Student: Which surface of the target does the binder cover? The target is a DUF3656 domain-containing protein from Salmonella enterica, and the binder is a 94-residue minibinder.
Target sequence: RNRVQNWQHSLEKSSSERRVAGDIMLGGWQEQLILTLSSEDGVCITHPLDGVFEEANNSEKAVNNLKAGLAKLGQTPYYARDMQVTLPAALFVPNSLLNQFRREAIDMLDAARLAHYQRGRRKPVVQPAPVNPQ
Starting design: SPPLTPEEKERRREARKENIRQFRKFLAKLLKNPKFNPKETLEELQKIYMKRYRKLQKNEGDEEELQEAKEIIEILAEFIEEVEEEEEREEEEQ

Here is the predicted structure of the unmutated complex.
């Protein structure tokens, strides 16, 4: 029996299961949602979704449903680290549309990260810029 | 299709103003979040709204939607300029 082969397979599985932290901000209004994603390696994308969204009766539950739907990252290399929802009202988004919205944004992030790694080996320097609220 | 009543026109104008206010709040929160690159995100948003504006112009879209997209583009240009000015000031203080 060859123990060395078992160790190699275990290491490969462990390596392939590493997750990348993702930070999520959802903004917009009743006619357009804007999803921004940022991975821990500094890559960002912004993805819009046009629609007509009704206000939900229970705002806390509706926001939690949005957060839960956007955090369904189990089939992706990411996990949700930070989640912020900034909307004028708690909006109802059908689950099928929310799932499609999330998948499209993840595809964009995957593509942006691939392009980033192919062109550069250095991590981006993230400089906090002071916000001028004028 | 029937023309909008004066009351419907006013409601749409007020909705645009509220949407603009909420967009400014979203940008303010985004720019305070250190996990996002402010200039890159603002430029991506500007591309999104420029594309929307061109589509509305081409399709003779609703006047309030067109004005909304134009105002958002202008707001984004303001914030991009402010970020660039702050970056220049920080470089000079090095």
């Amino acid at each position: 029996r060859n123990r060395v082969q078992n160790w190699q397979h275990s290491l490969e599985k462990s390596s392939s299961e590493r997750r990348v932290a993702g930070d999520i901000m959802l903004g917009g209004w009743q006619e357009q949602l804007i999803l921004t994603l940022s991975s821990e390696d500094g890559v960002c994308i912004t993805h819009p979704l046009d629609g007509v969204f009704e206000e939900a009766n229970n705002s806390e539950k509706a926001v939690n449903n949005l957060k839960a739907g956007l955090a369904k990252l189990g089939q992706t290399p990411y996990y949700a680290r930070d989640m912020q929802v900034t909307l004028p009202a708690a909006l109802f988004v059908p689950n099928s549309l929310l799932n499609q919205f999330r998948r499209e944004a993840i595809d964009m992030l995957d593509a942006a990260r691939l392009a980033h790694y192919q062109r550069g080996r250095r991590k981006p320097v993230v400089q906090p810029a002071p916000v001028n609220p004028q | 299709s029937p023309p909008l009543t004066p009351e419907e026109k006013e409601r749409r104008r007020e909705a645009r103003k509220e949407n603009i206010r909420q967009f400014r709040k979203f940008l303010a929160k985004l720019l305070k979040n250190p996990k996002f690159n402010p200039k890159e995100t603002l430029e991506e948003l500007q591309k999104i709204y420029m594309k929307r504006y061109r589509k509305l112009q081409k399709n003779e879209g609703d006047e309030e939607e067109l004005q909304e997209a134009k105002e958002i583009i202008e707001i984004l240009a303001e914030f991009i300029e402010e970020v660039e000015e702050e970056e220049e000031r920080e470089e000079e203080e090095q």

Tutor: It covers a face built mostly from strands. On the target, M25, W29, I34 and L37 offer nonpolar surface, T36, T46 and T86 add small polar groups, and D23, D50 and D82 bring negative charge. L87 and P88 sit in a loop at one edge. The binder lays helix 1, a loop and helix 2 across this face, and helix 3 adds I72 against W29. Each effect on binding here is a computed judgement, drawn from how a structure prediction model rated the interface, and the structures are predicted too; nothing was measured. Mutations are tried on the working design, which changes only when a candidate is predicted to beat it.

Student: Take F36->I in the loop with E44->N at the start of helix 2. What happens?

Tutor: Computed binding goes down, so the starting design remains the working design. F36 packs against D23, M25, T36, L37 and S38 of the target, while E44 packs on I45 and T46 and hydrogen-bonds to T46, including its backbone. The model finds no reliable placement for the candidate, so its new contacts can't be read. Both new side chains are smaller, which may leave this area less well filled, but the pair can't be split.

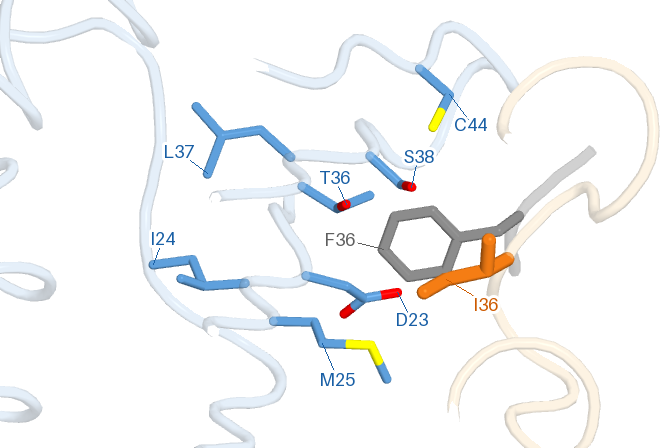
F36->I with the old side chain in gray, the new one in orange and target residues including M25, T36 and L37 in blue. Each close-up shows one of several predicted models, with close polar atoms joined by dashes; the description keeps to bonds found in a majority of the models.

Student: And A28->L in helix 1 with E86->F in helix 3?

Tutor: This pair is predicted to weaken binding, and it isn't kept. Neither A28 nor E86 has a steady contact with the target, and the candidate gets no trustworthy pose. The contacts therefore don't explain the drop. Both replacements are larger and nonpolar, but what they disturb isn't visible.

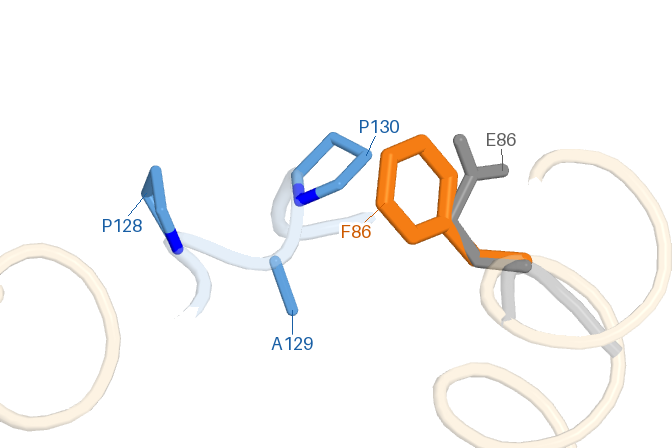
E86->F, laid onto the earlier design's pose, with target residues P128, A129 and P130.

Student: What about P34->M in the loop and L45->K in helix 2?

Tutor: Down again in computed binding, and the working design is unchanged. P34 makes no steady contact, but L45 packs on the target's I34 and T46. A charged lysine probably suits nonpolar I34 poorly. That is an inference, since the model can't place the candidate with confidence and P34->M came along.

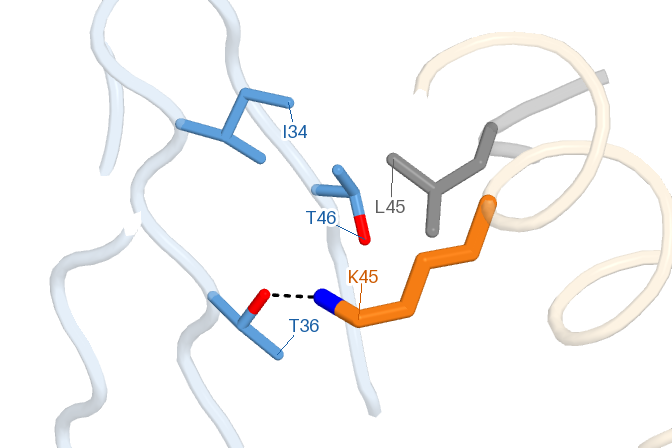
L45->K with target residues I34, T36 and T46.

Student: Now F26->W and K29->R, both in helix 1.

Tutor: The candidate is predicted to bind less well, so neither mutation is carried forward. F26 packs on M25, G27 and I34, and K29 packs on T86. Tryptophan is aromatic like phenylalanine but bulkier, so it may not fit the same space. Arginine keeps the positive charge of lysine. No dependable pose emerges to show which change matters.

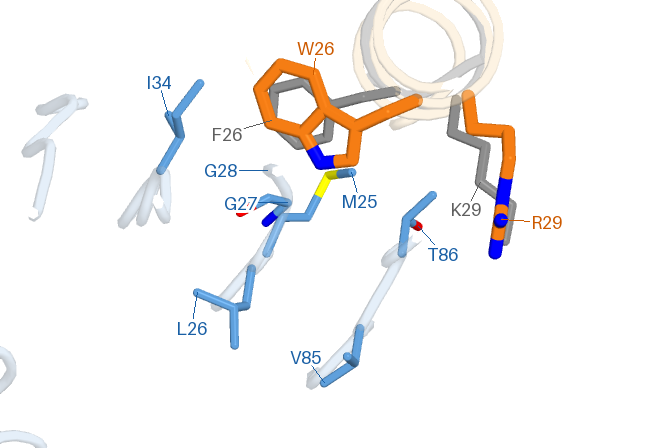
F26->W and K29->R, laid onto the earlier design's pose, with target residues including M25, I34 and T86.

Student: Suppose position 26 gets a smaller side chain instead: F26->L, with K32->R, also in helix 1.

Tutor: Computed binding falls, and F26 and K32 both stay. Leucine is nonpolar but smaller than phenylalanine and not aromatic, so it may cover M25, G27 and I34 less fully. K32 has no steady target contact, and its change keeps the charge. Even so, the two arrive together, and the new interface isn't resolved.

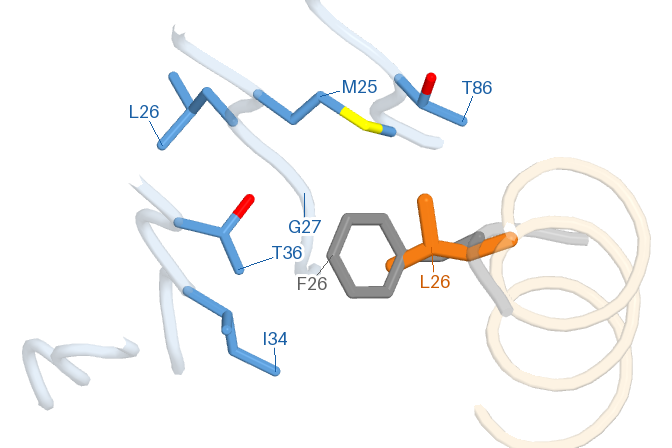
F26->L, laid onto the earlier design's pose, with target residues including M25, G27 and I34.

Student: Then F36->E in the loop, together with R52->E in helix 2?

Tutor: Binding is predicted to weaken, and the working design stands. F36 lies against D23, M25, T36, L37 and S38, whereas R52 only grazes Q32. Glutamate swaps a nonpolar ring for a negative charge, likely a poor match for M25 and L37 and for the like-charged D23. The R52 change may contribute as well, and the model offers no firm pose to separate them.

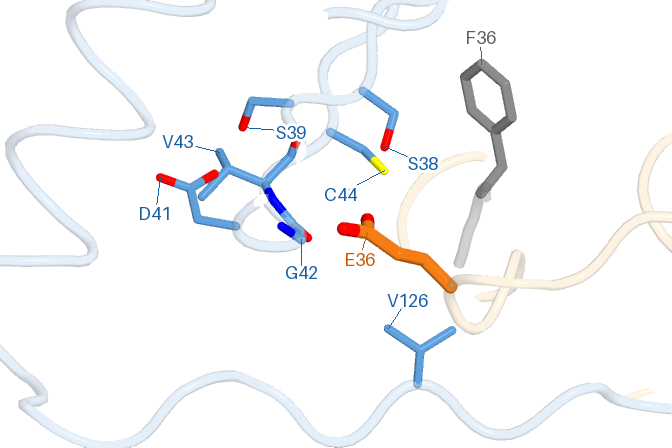
F36->E, laid onto the earlier design's pose, with target residues including S38, G42 and C44.

Student: How does F26->L fare alongside Y49->L in helix 2?

Tutor: It fares worse than the working design in computed binding. F26 covers M25, G27 and I34; Y49 packs on W29, Q32 and I34 and hydrogen-bonds to Q32. Leucine at 49 can't make a side-chain hydrogen bond, and both replacements give up an aromatic ring. Either loss could matter, and the candidate's own contacts remain unknown.

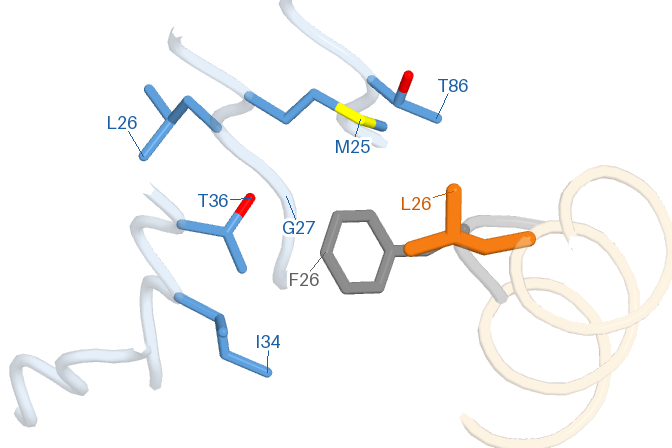
F26->L, laid onto the earlier design's pose, with target residues including M25, G27 and I34.

Student: L31->M in helix 1 and T41->D in helix 2?

Tutor: The prediction is weaker binding, so both are dropped. L31 has no steady contact with the target, and T41 only brushes T36, C44 and T46. Aspartate puts a charge where a small, neutral side chain was, which may be unfavorable. With such slight starting contacts and no settled pose, that explanation is tentative.

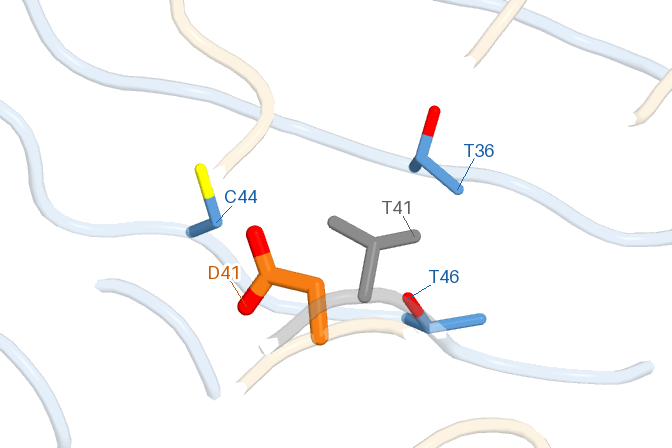
T41->D, laid onto the earlier design's pose, with target residues T36, C44 and T46.

Student: What if F26->W comes with A28->V rather than a change at 29?

Tutor: Computed binding still goes down, and the starting design holds its place. F26 has the same contacts to lose, with M25, G27 and I34, while A28 touches nothing steadily. Tryptophan's extra bulk is again a possible reason. It has now been predicted worse with two different partners, though never tested alone, and here too the pose is uncertain.

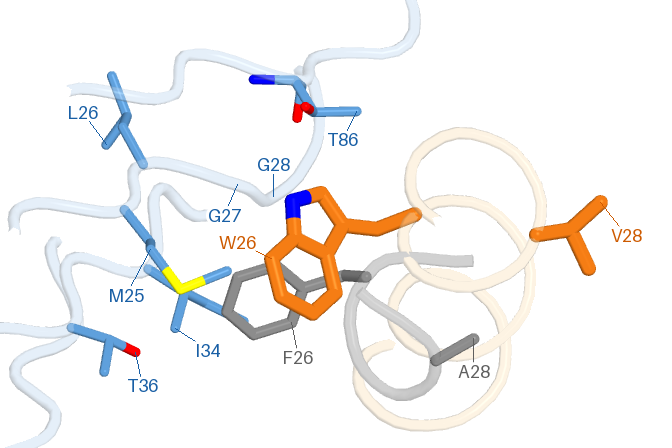
F26->W and A28->V with target residues including M25, G27 and I34.

Student: Consider E44->K in helix 2 and E86->D in helix 3.

Tutor: This candidate is predicted to weaken binding and isn't adopted. E44 packs on I45 and T46 and hydrogen-bonds to T46's side chain and backbone. Lysine reverses the charge and may not reproduce those bonds. E86 has no steady contact, and aspartate keeps its charge, but its share can't be ruled out without a readable interface.

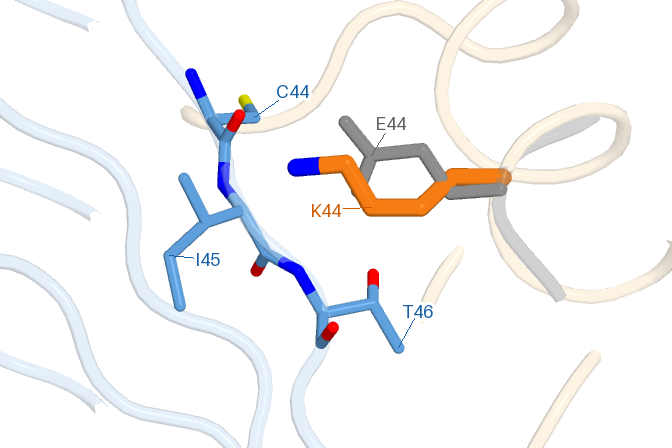
E44->K, laid onto the earlier design's pose, with target residues C44, I45 and T46.

Student: And K32->M in helix 1 with Y49->L in helix 2?

Tutor: Lower computed binding, and no change to the working design. Y49 is the one at the interface, against W29, Q32 and I34, with a hydrogen bond to Q32. Leucine is smaller and can't form that bond, a likely cost. K32 makes no steady contact, yet losing its charge could still have an effect, and the model doesn't commit to a pose.

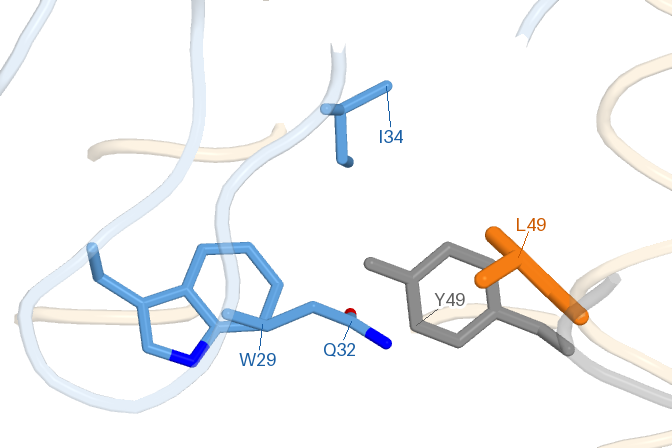
Y49->L, laid onto the earlier design's pose, with target residues W29, Q32 and I34.

Student: Both of these are in helix 1: Q22->L and F26->L.

Tutor: Together they are predicted to weaken binding, so Q22 and F26 remain. Q22 packs on P88 at the target's edge, and F26 on M25, G27 and I34. The smaller, non-aromatic side chain at 26 may cost contact. Whether leucine at 22 helps or hurts is hidden by its partner and by the lack of a clear pose.

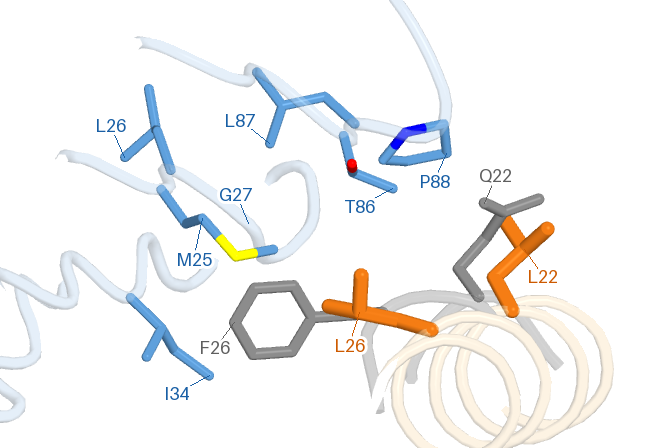
Q22->L and F26->L, laid onto the earlier design's pose, with target residues including M25, I34 and P88.

Student: What do L30->V in helix 1 and E44->W in helix 2 do?

Tutor: Computed binding drops, and neither is retained. L30 packs on M25, and valine is a little smaller. E44 packs on I45 and T46 and hydrogen-bonds to T46. Tryptophan is much larger and lacks the carboxylate, so it may crowd the spot and lose those bonds. The candidate has no convincing pose to confirm it or to apportion the effect.

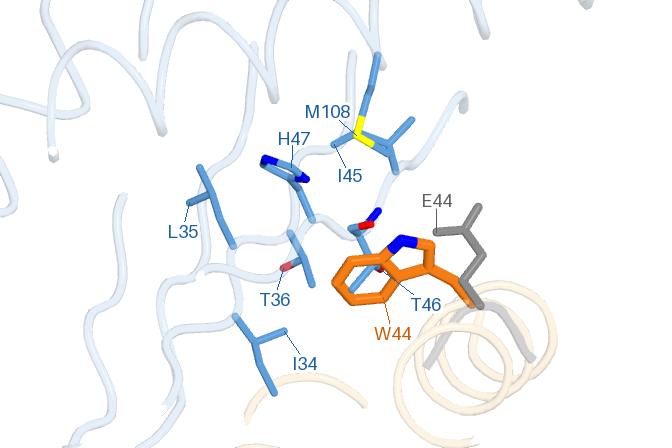
E44->W, laid onto the earlier design's pose, with target residues including I34, I45 and T46.

Student: E82->D and E90->T, both in helix 3?

Tutor: Predicted binding weakens here too, and the mutations are set aside. Neither glutamate has a steady contact with the target, so the contacts give no reason for the result. The model also fails to place this candidate confidently. It is a reminder that a change away from the interface can coincide with a worse prediction.

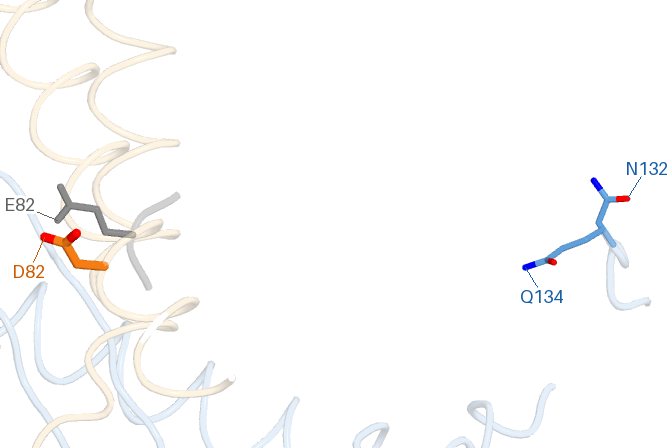
E82->D with target residues N132 and Q134.

Student: N33->R in the loop, with L45->K in helix 2?

Tutor: The computed effect is weaker binding, and the starting residues stay. N33 packs on M25, and L45 on I34 and T46. Both mutations bring positive charge to places that touch nonpolar target side chains, a plausible mismatch. L45->K has now been predicted worse beside two different partners, but its separate effect is still unmeasured, and no sure pose is available.

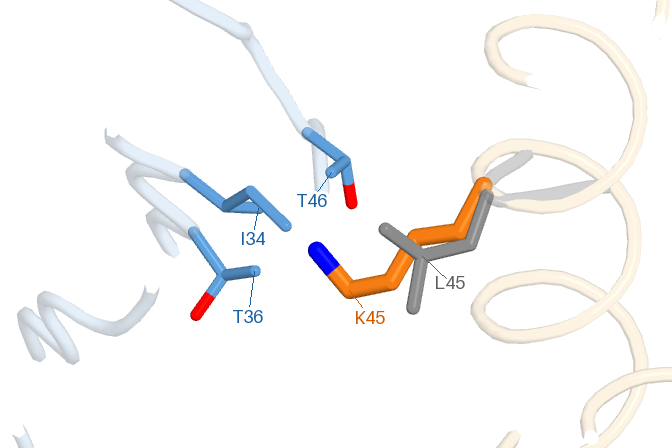
L45->K, laid onto the earlier design's pose, with target residues I34, T36 and T46.

Student: Now L30->I in helix 1 and E44->Q in helix 2.

Tutor: Computed binding goes up by a large margin, and both mutations are carried forward into a new working design. I30 still packs on M25. Q44 keeps its packing on I45 and T46 and its hydrogen bonds to T46, and adds packing on C44 and a hydrogen bond to C44's backbone. Elsewhere, N19 hydrogen-bonds to E31, F23 reaches I34 and E40 packs on C44. Glutamine is about as long as glutamate but neutral, which may suit this polar strand. The pair shares the credit.

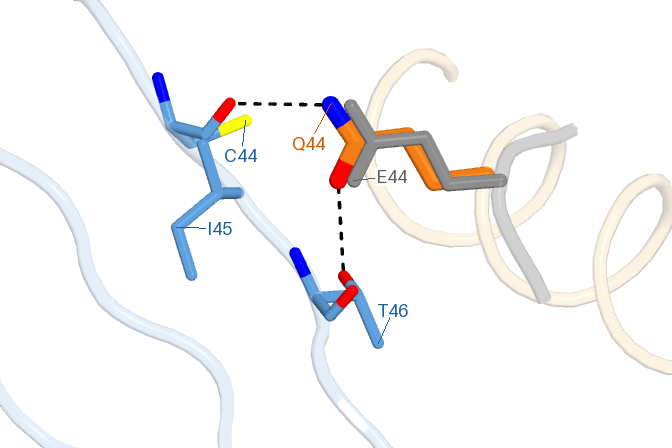
E44->Q with target residues C44, I45 and T46.

Student: On that design, what about F36->E in the loop with R52->H in helix 2?

Tutor: Binding is predicted to be far weaker, so the working design keeps F36 and R52. There, F36 packs on D23, I24, M25, T36, L37 and S38, and R52 forms a salt bridge with D50. In the candidate the binder takes a different pose: E36 only skims G42, H116 and R119, while H52 packs on W29. Replacing a nonpolar ring with a charge is a likely contributor, though the shifted pose prevents a clean comparison.

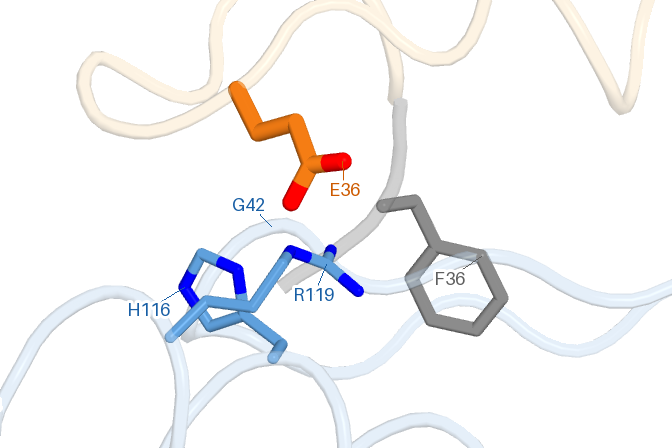
F36->E, with the old binder laid onto the new pose, and target residues G42, H116 and R119.

Student: Q22->M and K29->D, both in helix 1?

Tutor: The pair is predicted to strengthen binding, a plain gain, and it joins the working design. Q22 packs on P88; M22 packs on T86, L87 and P88. K29 has only faint contact with M25, Q84 and T86, whereas D29 hydrogen-bonds to T86. F26 also gains packing on T86, and K35 forms a salt bridge with D82. Methionine's nonpolar side chain plausibly suits L87 and P88, but the two mutations can't be credited separately.

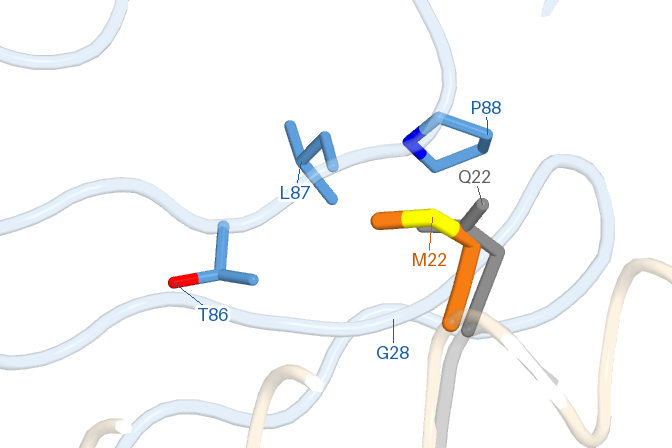
Q22->M with target residues G28, T86, L87 and P88.

Student: And N19->E with F26->Y, also in helix 1?

Tutor: Computed binding goes down sharply, and the working design is left as it is. E19 keeps N19's packing on W29 and adds P88. Y26 keeps F26's packing on M25, L26, G27, I34 and T86 and gains a hydrogen bond to T36. D29 also gains packing and a hydrogen bond with Q84. Against that, F23 loses I34, N33 loses M25 and F36 loses I24. Those losses may contribute, but the contacts don't account for so large a drop.

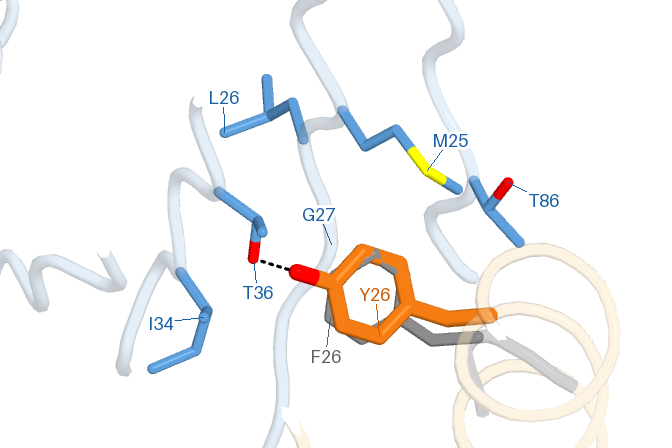
F26->Y with target residues including M25, I34, T36 and T86.

Student: Which design is best overall, then?

Tutor: The one carrying Q22->M, K29->D, L30->I and E44->Q, with computed binding far better than the starting design's. Whether it binds in reality is unknown.
Final design: SPPLTPEEKERRREARKENIRMFRKFLADILKNPKFNPKETLEQLQKIYMKRYRKLQKNEGDEEELQEAKEIIEILAEFIEEVEEEEEREEEEQ

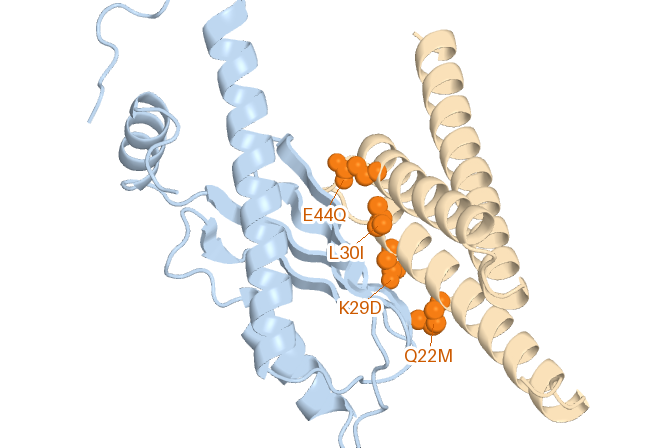
The whole final complex, with the target in pale blue, the binder in pale orange and the side chains that differ from the start as orange spheres.

Student: What does this target want from a binder?

Tutor: The predictions favor nonpolar side chains over the middle of the face. Phenylalanine at 26 covers M25, I34 and their neighbors; tryptophan, leucine and tyrosine there all coincide with weaker predictions, always with a partner mutation. Phenylalanine at 36 looks similarly valuable, since isoleucine and glutamate both accompany losses. Leucine at 45 is favored over lysine against I34 and T46, and tyrosine at 49 over leucine beside Q32.

Student: And around those?

Tutor: At 44, a neutral side chain that can hydrogen-bond to the C44–T46 strand seems best: glutamine appears in the large gain, while asparagine, lysine and tryptophan appear in losses. At 30, isoleucine keeps contact with M25, though its own benefit is unproven. At the edge, methionine at 22 lies against L87 and P88, and aspartate at 29 bonds to T86; they are supported only as a pair. K35 and R52 offer positive charge to D82 and D50.

What to avoid, as far as these predictions go, is charge at 36 or 45, and swapping the aromatics at 26 and 49 for leucine. Changes outside the contact surface deserve caution too, because E82->D with E90->T lowers computed binding without touching the target. Nearly every lesson comes from paired mutations, so testing them singly would show which ones hold.